# Fitting a nanobody to a response regulator receiver

How can one binder satisfy oily side chains, charged groups and exposed backbone at once? The site on this response regulator receiver from *Vibrio ishigakensis* presents all three: nonpolar patches lie among acidic residues, beside a strand whose edge offers hydrogen bonds.

The target sequence is: MSKQGHTILVVDDAPANIRLITSYLKNQYRVLAATSGESALQIIKKQNTDLVLLDINMPGMNGFETCERIKSTPESQSLPVILISSSVDEDSVKKSSTVGASYCLQKPLVGEDLLTNIENLLSNK

The starting nanobody (VHH) is: QVQLQESGGGLVQAGGSLRLSCAAAGRTSGIRYMGWFRQAPGKEREFVGTMSLKSGETYYADSVKGRFIISRDNAKNTVYLQMNSLKPEDTAVYYCAALAKLGNTNFFEWYWGQGTQVTVSS

All structures and outcomes here are computed, with each verdict resting on a score for the predicted interface rather than on an experiment. Residues are numbered sequentially along each chain, not by an antibody scheme. Every replacement is in the binder, whose binding loops are CDR1, CDR2 and CDR3. Each mutant is built from and compared with the current lead, initially the starting nanobody.

## 1. What does L102K do?

The binder's Leu102, in CDR3, rests against target Tyr103. With lysine there, predicted binding is weaker. The model cannot place this mutant reliably, but a charged side chain plausibly suits the aromatic ring less well than leucine does.

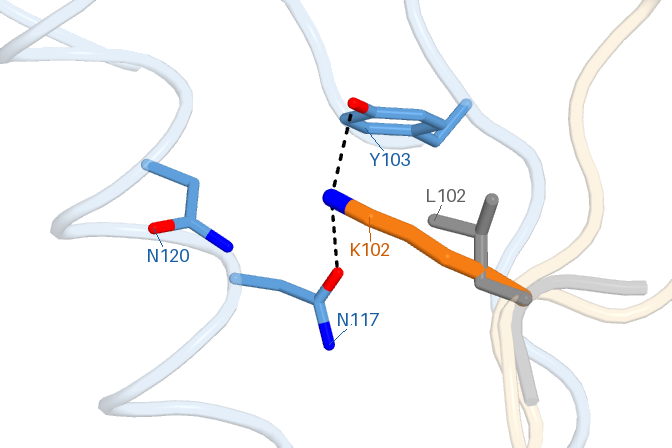
L102K is shown near target Tyr103, Asn117 and Asn120, with the old side chain gray, the new one orange and target residues blue. Throughout, dashed lines are the polar contacts of just the one model drawn; the text goes by what most predictions agree on, which may be fewer bonds.

## 2. How do L102F, N106H and F107S fare together?

In CDR3, Leu102 touches target Tyr103, Asn106 hydrogen-bonds to the backbone of target Gln106 and Pro108, and Phe107 nestles among target Ile82, Leu105, Leu114 and Asn117. The mutant is inferior by the score, and no dependable complex emerges. Losing the ring at 107 may matter, though the three effects cannot be separated here.

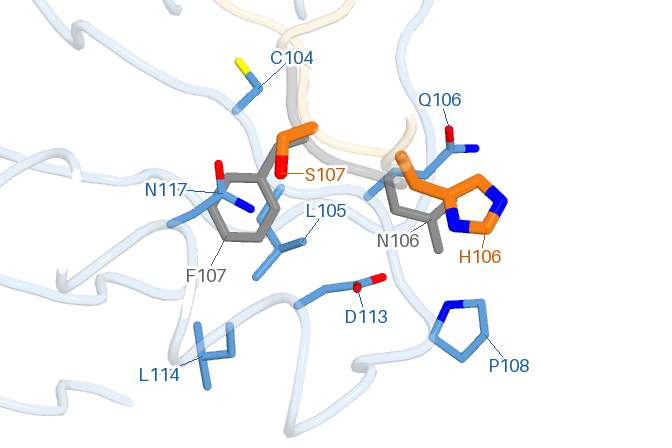
N106H and F107S are overlaid on the current lead's pose, beside target Leu105, Gln106, Pro108 and Leu114.

## 3. What comes of E57F, Y59R and E109M?

In CDR2, Glu57 has no steady partner and Tyr59 leans on target Glu90. In CDR3, Glu109 touches and hydrogen-bonds to target Tyr103. Predicted binding is about the same, so the current lead stays.

Binder Phe57 and Arg59 both meet target Glu90, and Arg59 forms a salt bridge with target Asp91. Met109 still touches the target tyrosine, without the hydrogen bond. Gains and losses may cancel, or each may be small.

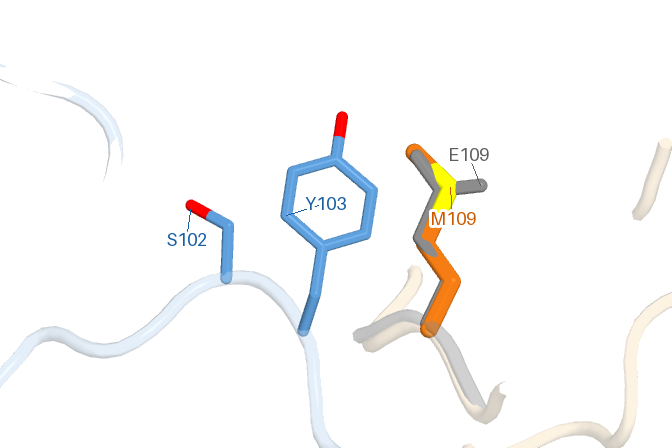
E109M is shown beside target Ser102 and Tyr103.

## 4. What follows from S52F, N106L, F107N and F108L?

Ser52, in CDR2, makes no regular contact. Binder Asn106 bonds to the target backbone and Phe107 covers the patch around target Leu105. Their CDR3 neighbor Phe108 touches target Val88 and pairs backbones with target Cys104.

This mutant is a poorer predicted binder, with no trustworthy placement. It puts a nonpolar side chain at a hydrogen-bonding position and a polar one on an oily patch, either of which could be costly.

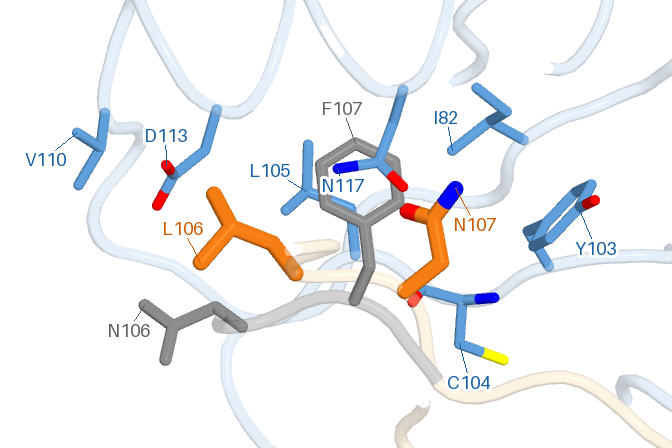
N106L and F107N are overlaid on the current lead's pose, near target Ile82, Cys104, Leu105 and Asn117.

## 5. How does the model respond to Y33R, T105D and F108L?

Tyr33, in CDR1, lies against target Asp89, Glu90 and Val93. In CDR3, Thr105 touches target Asp113, while Phe108 meets target Val88 and Cys104. By the model, the mutant is less likely to bind, and its position is uncertain. The new aspartate might repel target Asp113, but the loss of two aromatic rings could also be responsible.

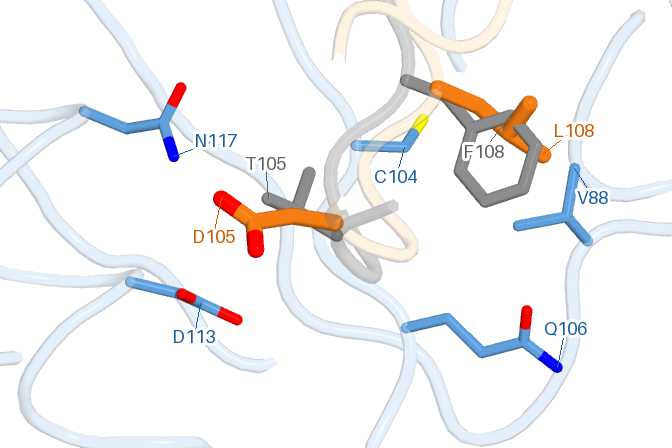
F108L and T105D are overlaid on the current lead's pose, with target Val88, Cys104 and Asp113.

## 6. What does Y33N do alone?

This replacement puts a small amide where the binder's tyrosine spans target Asp89, Glu90 and Val93. Predicted binding is weaker, and the model finds no convincing arrangement. Asparagine is probably too short and polar to reproduce the ring's broad packing.

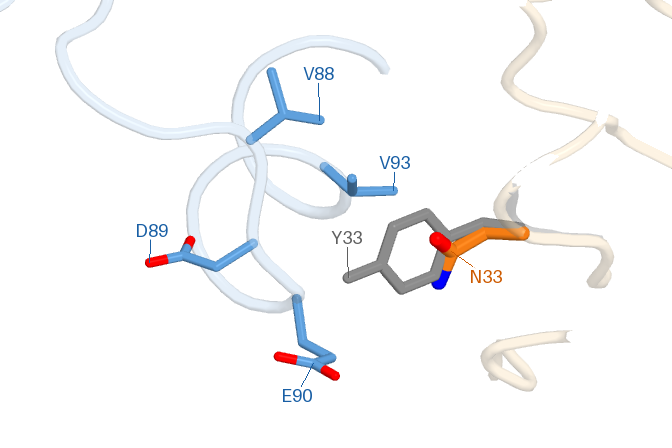
Y33N is overlaid on the current lead's pose, facing target Val88, Asp89, Glu90 and Val93.

## 7. What does F107S do alone?

The binder's Phe107 sits among target Ile82, Leu105, Leu114 and Asn117. The serine mutant is inferior by the score and cannot be placed with confidence. With no other replacement involved, this suggests that the largely hydrophobic patch needs more cover than a small polar side chain supplies.

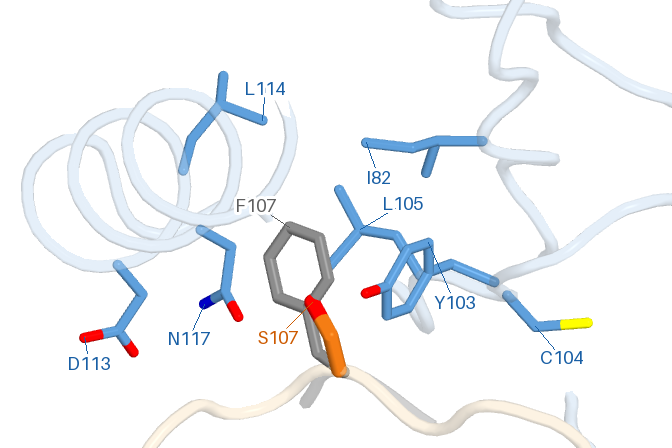
F107S is overlaid on the current lead's pose, among target Ile82, Leu105, Leu114 and Asn117.

## 8. What is the effect of N106E?

Binder Asn106 pairs its backbone with that of target Gln106, while its side chain bonds to the backbone of target Gln106 and Pro108. Glutamate makes a poorer predicted binder, whose contacts are uncertain. An asparagine amide can donate hydrogen bonds, whereas the longer, charged glutamate only accepts them, which likely spoils the fit.

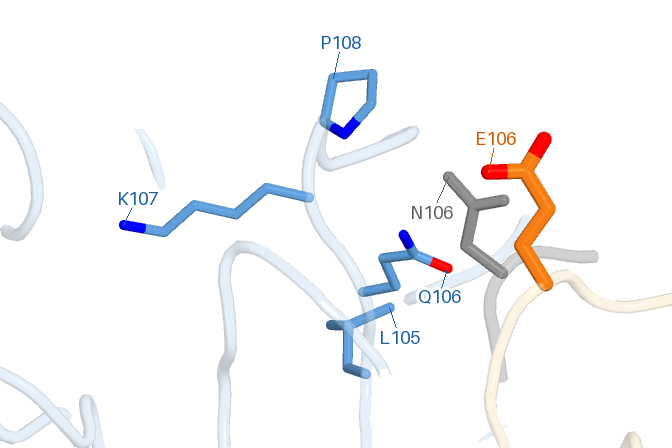
N106E is overlaid on the current lead's pose, alongside target Leu105, Gln106, Lys107 and Pro108.

## 9. What is the effect of E109R?

This replacement reverses the charge of the CDR3 residue that touches and hydrogen-bonds to target Tyr103. Predicted binding is stronger, and the mutant becomes the current lead.

Binder Arg109 lies against the tyrosine without the hydrogen bond in this model, so the contacts alone do not explain the gain. A positive charge may suit the aromatic ring or the site's acidic character. That would fit the unchanged result with neutral methionine, although that mutant carries other replacements.

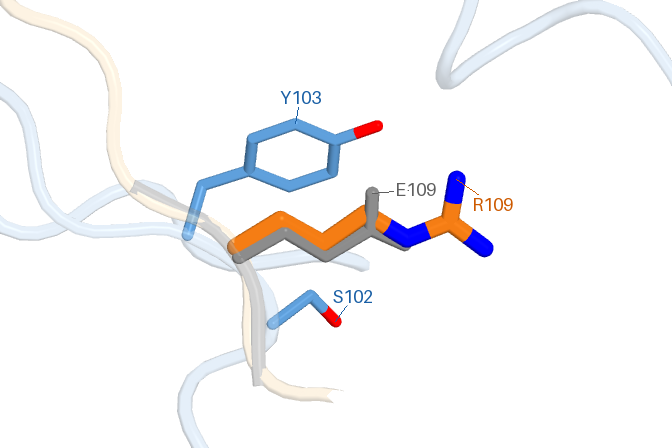
E109R is shown next to target Ser102 and Tyr103.

## 10. What happens with E57S?

In the current lead, Glu57 of CDR2 sits close to the like charge of target Glu90. The mutant is about level by the score and is not kept. Binder Ser57 only grazes that glutamate, and binder Tyr33 loses a hydrogen bond to its backbone. Any relief of repulsion may be small or offset by that loss.

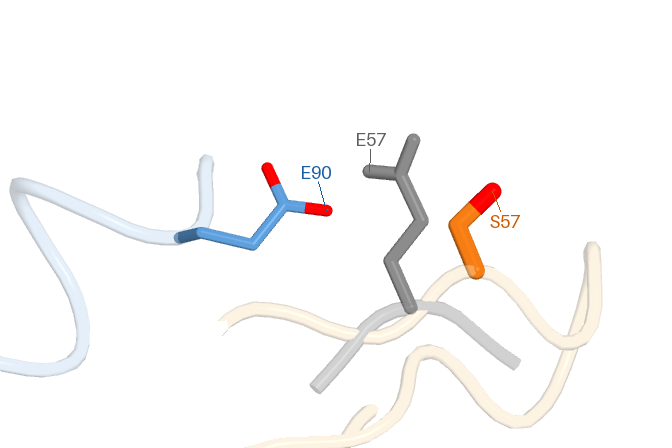
E57S is shown near target Glu90.

## 11. How do T58N, N106V, F107D and F108L fare?

Thr58, in CDR2, has no steady contact. Binder Asn106 bonds to the target backbone, Phe107 covers the hydrophobic patch, and Phe108 meets target Val88 and Cys104. Predicted binding is far weaker, with no reliable complex. Burying aspartate among leucines should be expensive, and valine lacks asparagine's amide, but no single replacement can be blamed.

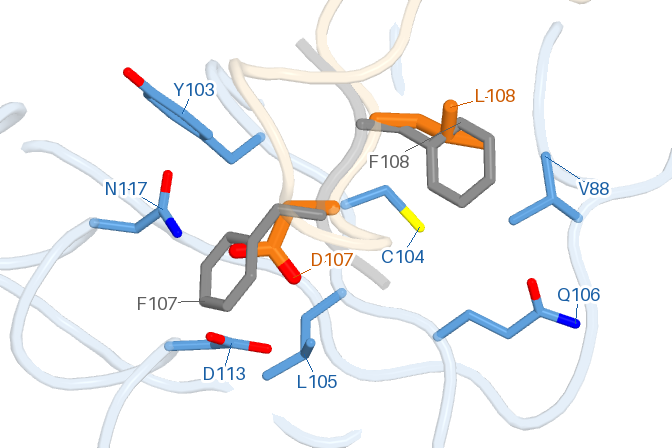
F107D and F108L are overlaid on the current lead's pose, near target Val88, Cys104, Leu105 and Asn117.

## 12. What comes of L53M, K101R, N106R and F107W?

Leu53 in CDR2 and Lys101 in CDR3 lack regular partners. Binder Asn106 bonds to target Gln106 and Pro108, and Phe107 occupies the patch around target Leu105. The mutant is less likely to bind, by the model, and its placement is unresolved. Arginine may disrupt the hydrogen bonds, or tryptophan may be too bulky despite being aromatic.

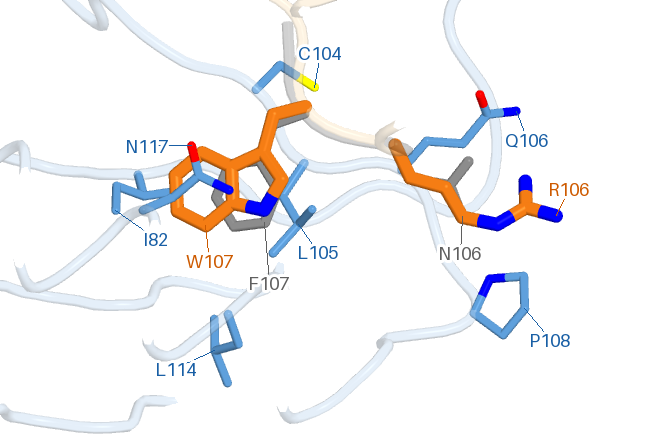
F107W and N106R are shown with target Ile82, Leu105, Gln106, Pro108 and Leu114.

## 13. What follows from Y33F, S52R and W110L?

Binder Tyr33 touches target Asp89, Glu90 and Val93 and bonds to the Glu90 backbone, while binder Ser52 has no steady partner. Trp110, in CDR3, rests on target Val93 and Ser97 and pairs backbones with target Ser102. The mutant is far superior by the score, and all three replacements join E109R in the current lead.

Binder Phe33 keeps the ring's packing and adds target Val88, while Arg52 just brushes target Val88 and Asp89. Leu110 retains the contact with target Ser97 and the backbone bond, and the binder's framework Phe37 now reaches target Val93. Trimming two side chains may let the surfaces settle together, although no replacement is tested alone.

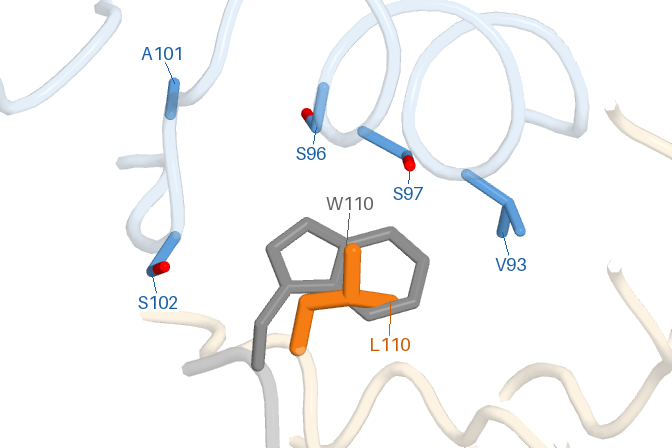
W110L is shown beside target Val93, Ser96, Ser97 and Ser102.

## 14. How does the model respond to R52Y, L99I and L110D?

Binder Arg52 skims target Val88 and Asp89, Leu99 in CDR3 touches target Val93, and Leu110 meets target Ser97 and Ser102. The result is a far poorer predicted binder with no well-defined pose. A charge at 110 may be hard to bury, though isoleucine's different branching or the loss of arginine could contribute.

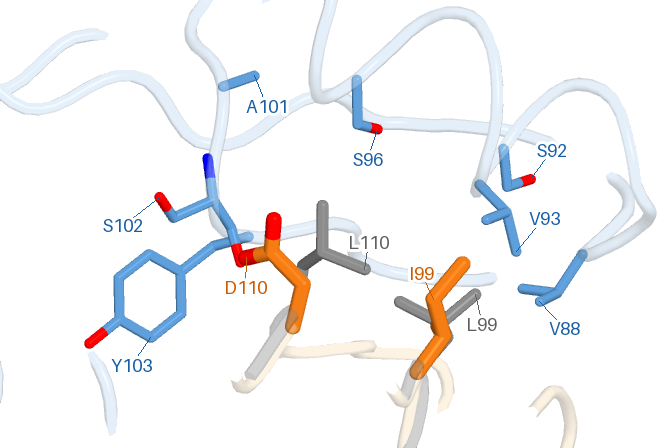
L110D and L99I are overlaid on the current lead's pose, near target Val93, Ser96 and Ser102.

## 15. What happens with M34V, E57S, K101R and T105S?

Met34 in CDR1, Glu57 in CDR2 and Lys101 in CDR3 have no steady contacts in the current lead, while Thr105 touches target Asp113. Predicted binding is stronger, so all four replacements are carried forward.

Binder Val34 still has no partner, Ser57 grazes target Glu90, Arg101 brushes target Gln106, and Ser105 stays against target Asp113. Binder Leu110 gains contact with target Ser96, while Tyr59 leaves target Glu90. These modest shifts do not clearly explain the gain, and E57S alone makes little difference in mutant 10.

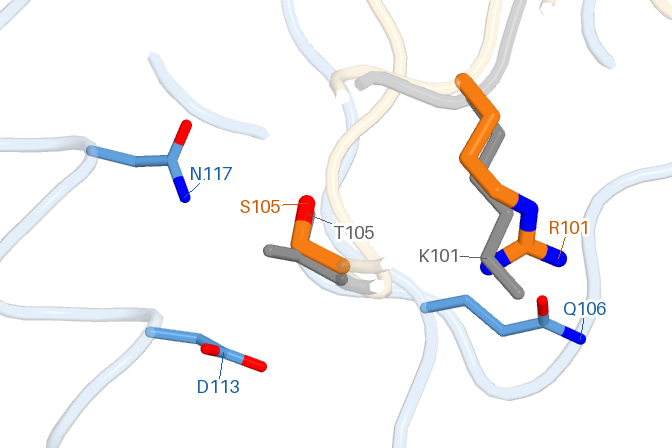
T105S and K101R are shown with target Gln106, Asp113 and Asn117.

## 16. What does S105W do?

The binder's small Ser105 lies against target Asp113. With tryptophan, the mutant is inferior by the score and is set aside. The new ring keeps that contact, but binder Phe107 loses target Leu114 and gains target Tyr103. Bulk at 105, where serine and threonine both fit, may nudge the phenylalanine out of position.

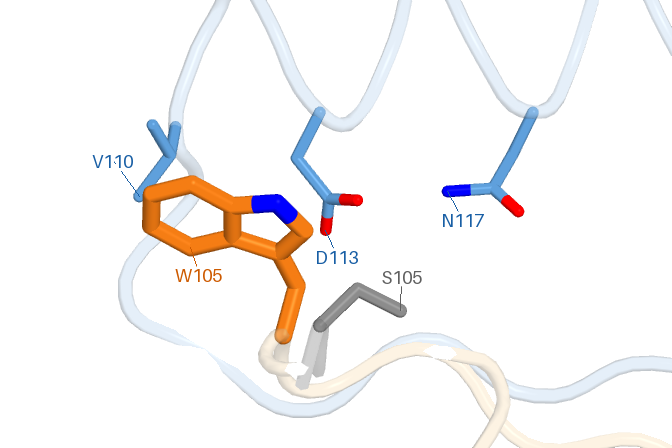
S105W is shown near target Val110, Asp113 and Asn117.

## 17. How do G30L, R32A and K54S fare?

Gly30 and Arg32 in CDR1 and Lys54 in CDR2 make no lasting contact with the target. Predicted binding is essentially unchanged, and the current lead stays. The new residues also lack partners, which probably explains the result, although binder Leu102 regains contact with target Tyr103.

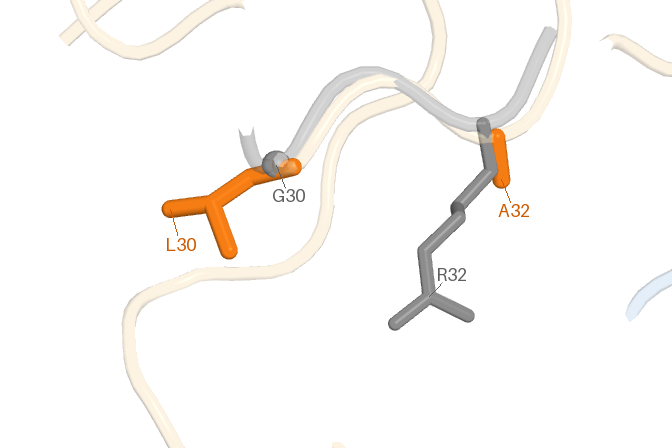
G30L and R32A are shown with no target residue close enough to draw.

## What this target asks of a binder

The best design is mutant 15, a far better predicted binder than the start, with a confidently modelled interface. It carries Y33F, M34V, S52R, E57S, K101R, T105S, E109R and W110L.

Its sequence is: QVQLQESGGGLVQAGGSLRLSCAAAGRTSGIRFVGWFRQAPGKEREFVGTMRLKSGSTYYADSVKGRFIISRDNAKNTVYLQMNSLKPEDTAVYYCAALARLGNSNFFRLYWGQGTQVTVSS

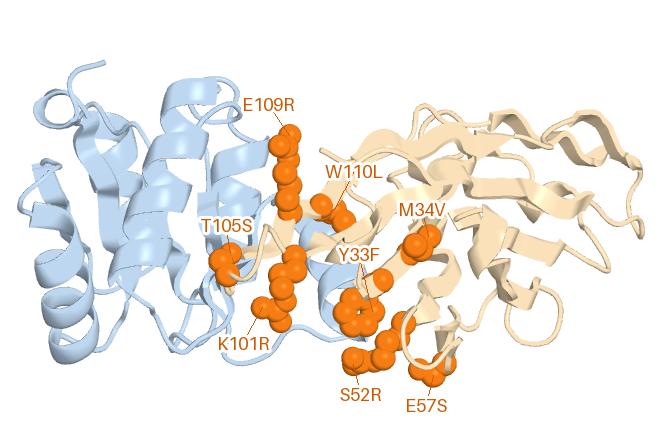
The whole final complex is shown with the target pale blue, the binder pale orange and side chains that differ from the start as orange spheres.

The predictions favor a CDR3 whose positions 106, 108 and 110 pair backbones with target Gln106, Cys104 and Ser102. Along this stretch, single replacements support an asparagine amide at 106, phenylalanine on the hydrophobic patch at 107, and arginine at 109, which both touches and hydrogen-bonds to target Tyr103 in the final model. They also favor a small residue at 105 and leucine over lysine at 102.

Around target Val88, Val93, Lys94 and Ser97, the preferred binder surface is nonpolar: Phe33, Leu99, Phe108 and Leu110, with framework Phe37, Phe47 and Trp112. Nearby, binder Arg52 forms a salt bridge with target Glu90 in the final model. These choices are less certain individually, since they rest mostly on grouped replacements or on contacts alone.

The predictions argue against small polar residues at binder positions 33 and 107, glutamate at 106 and bulk at 105. More tentatively, they disfavor acidic side chains at 105, 107 and 110.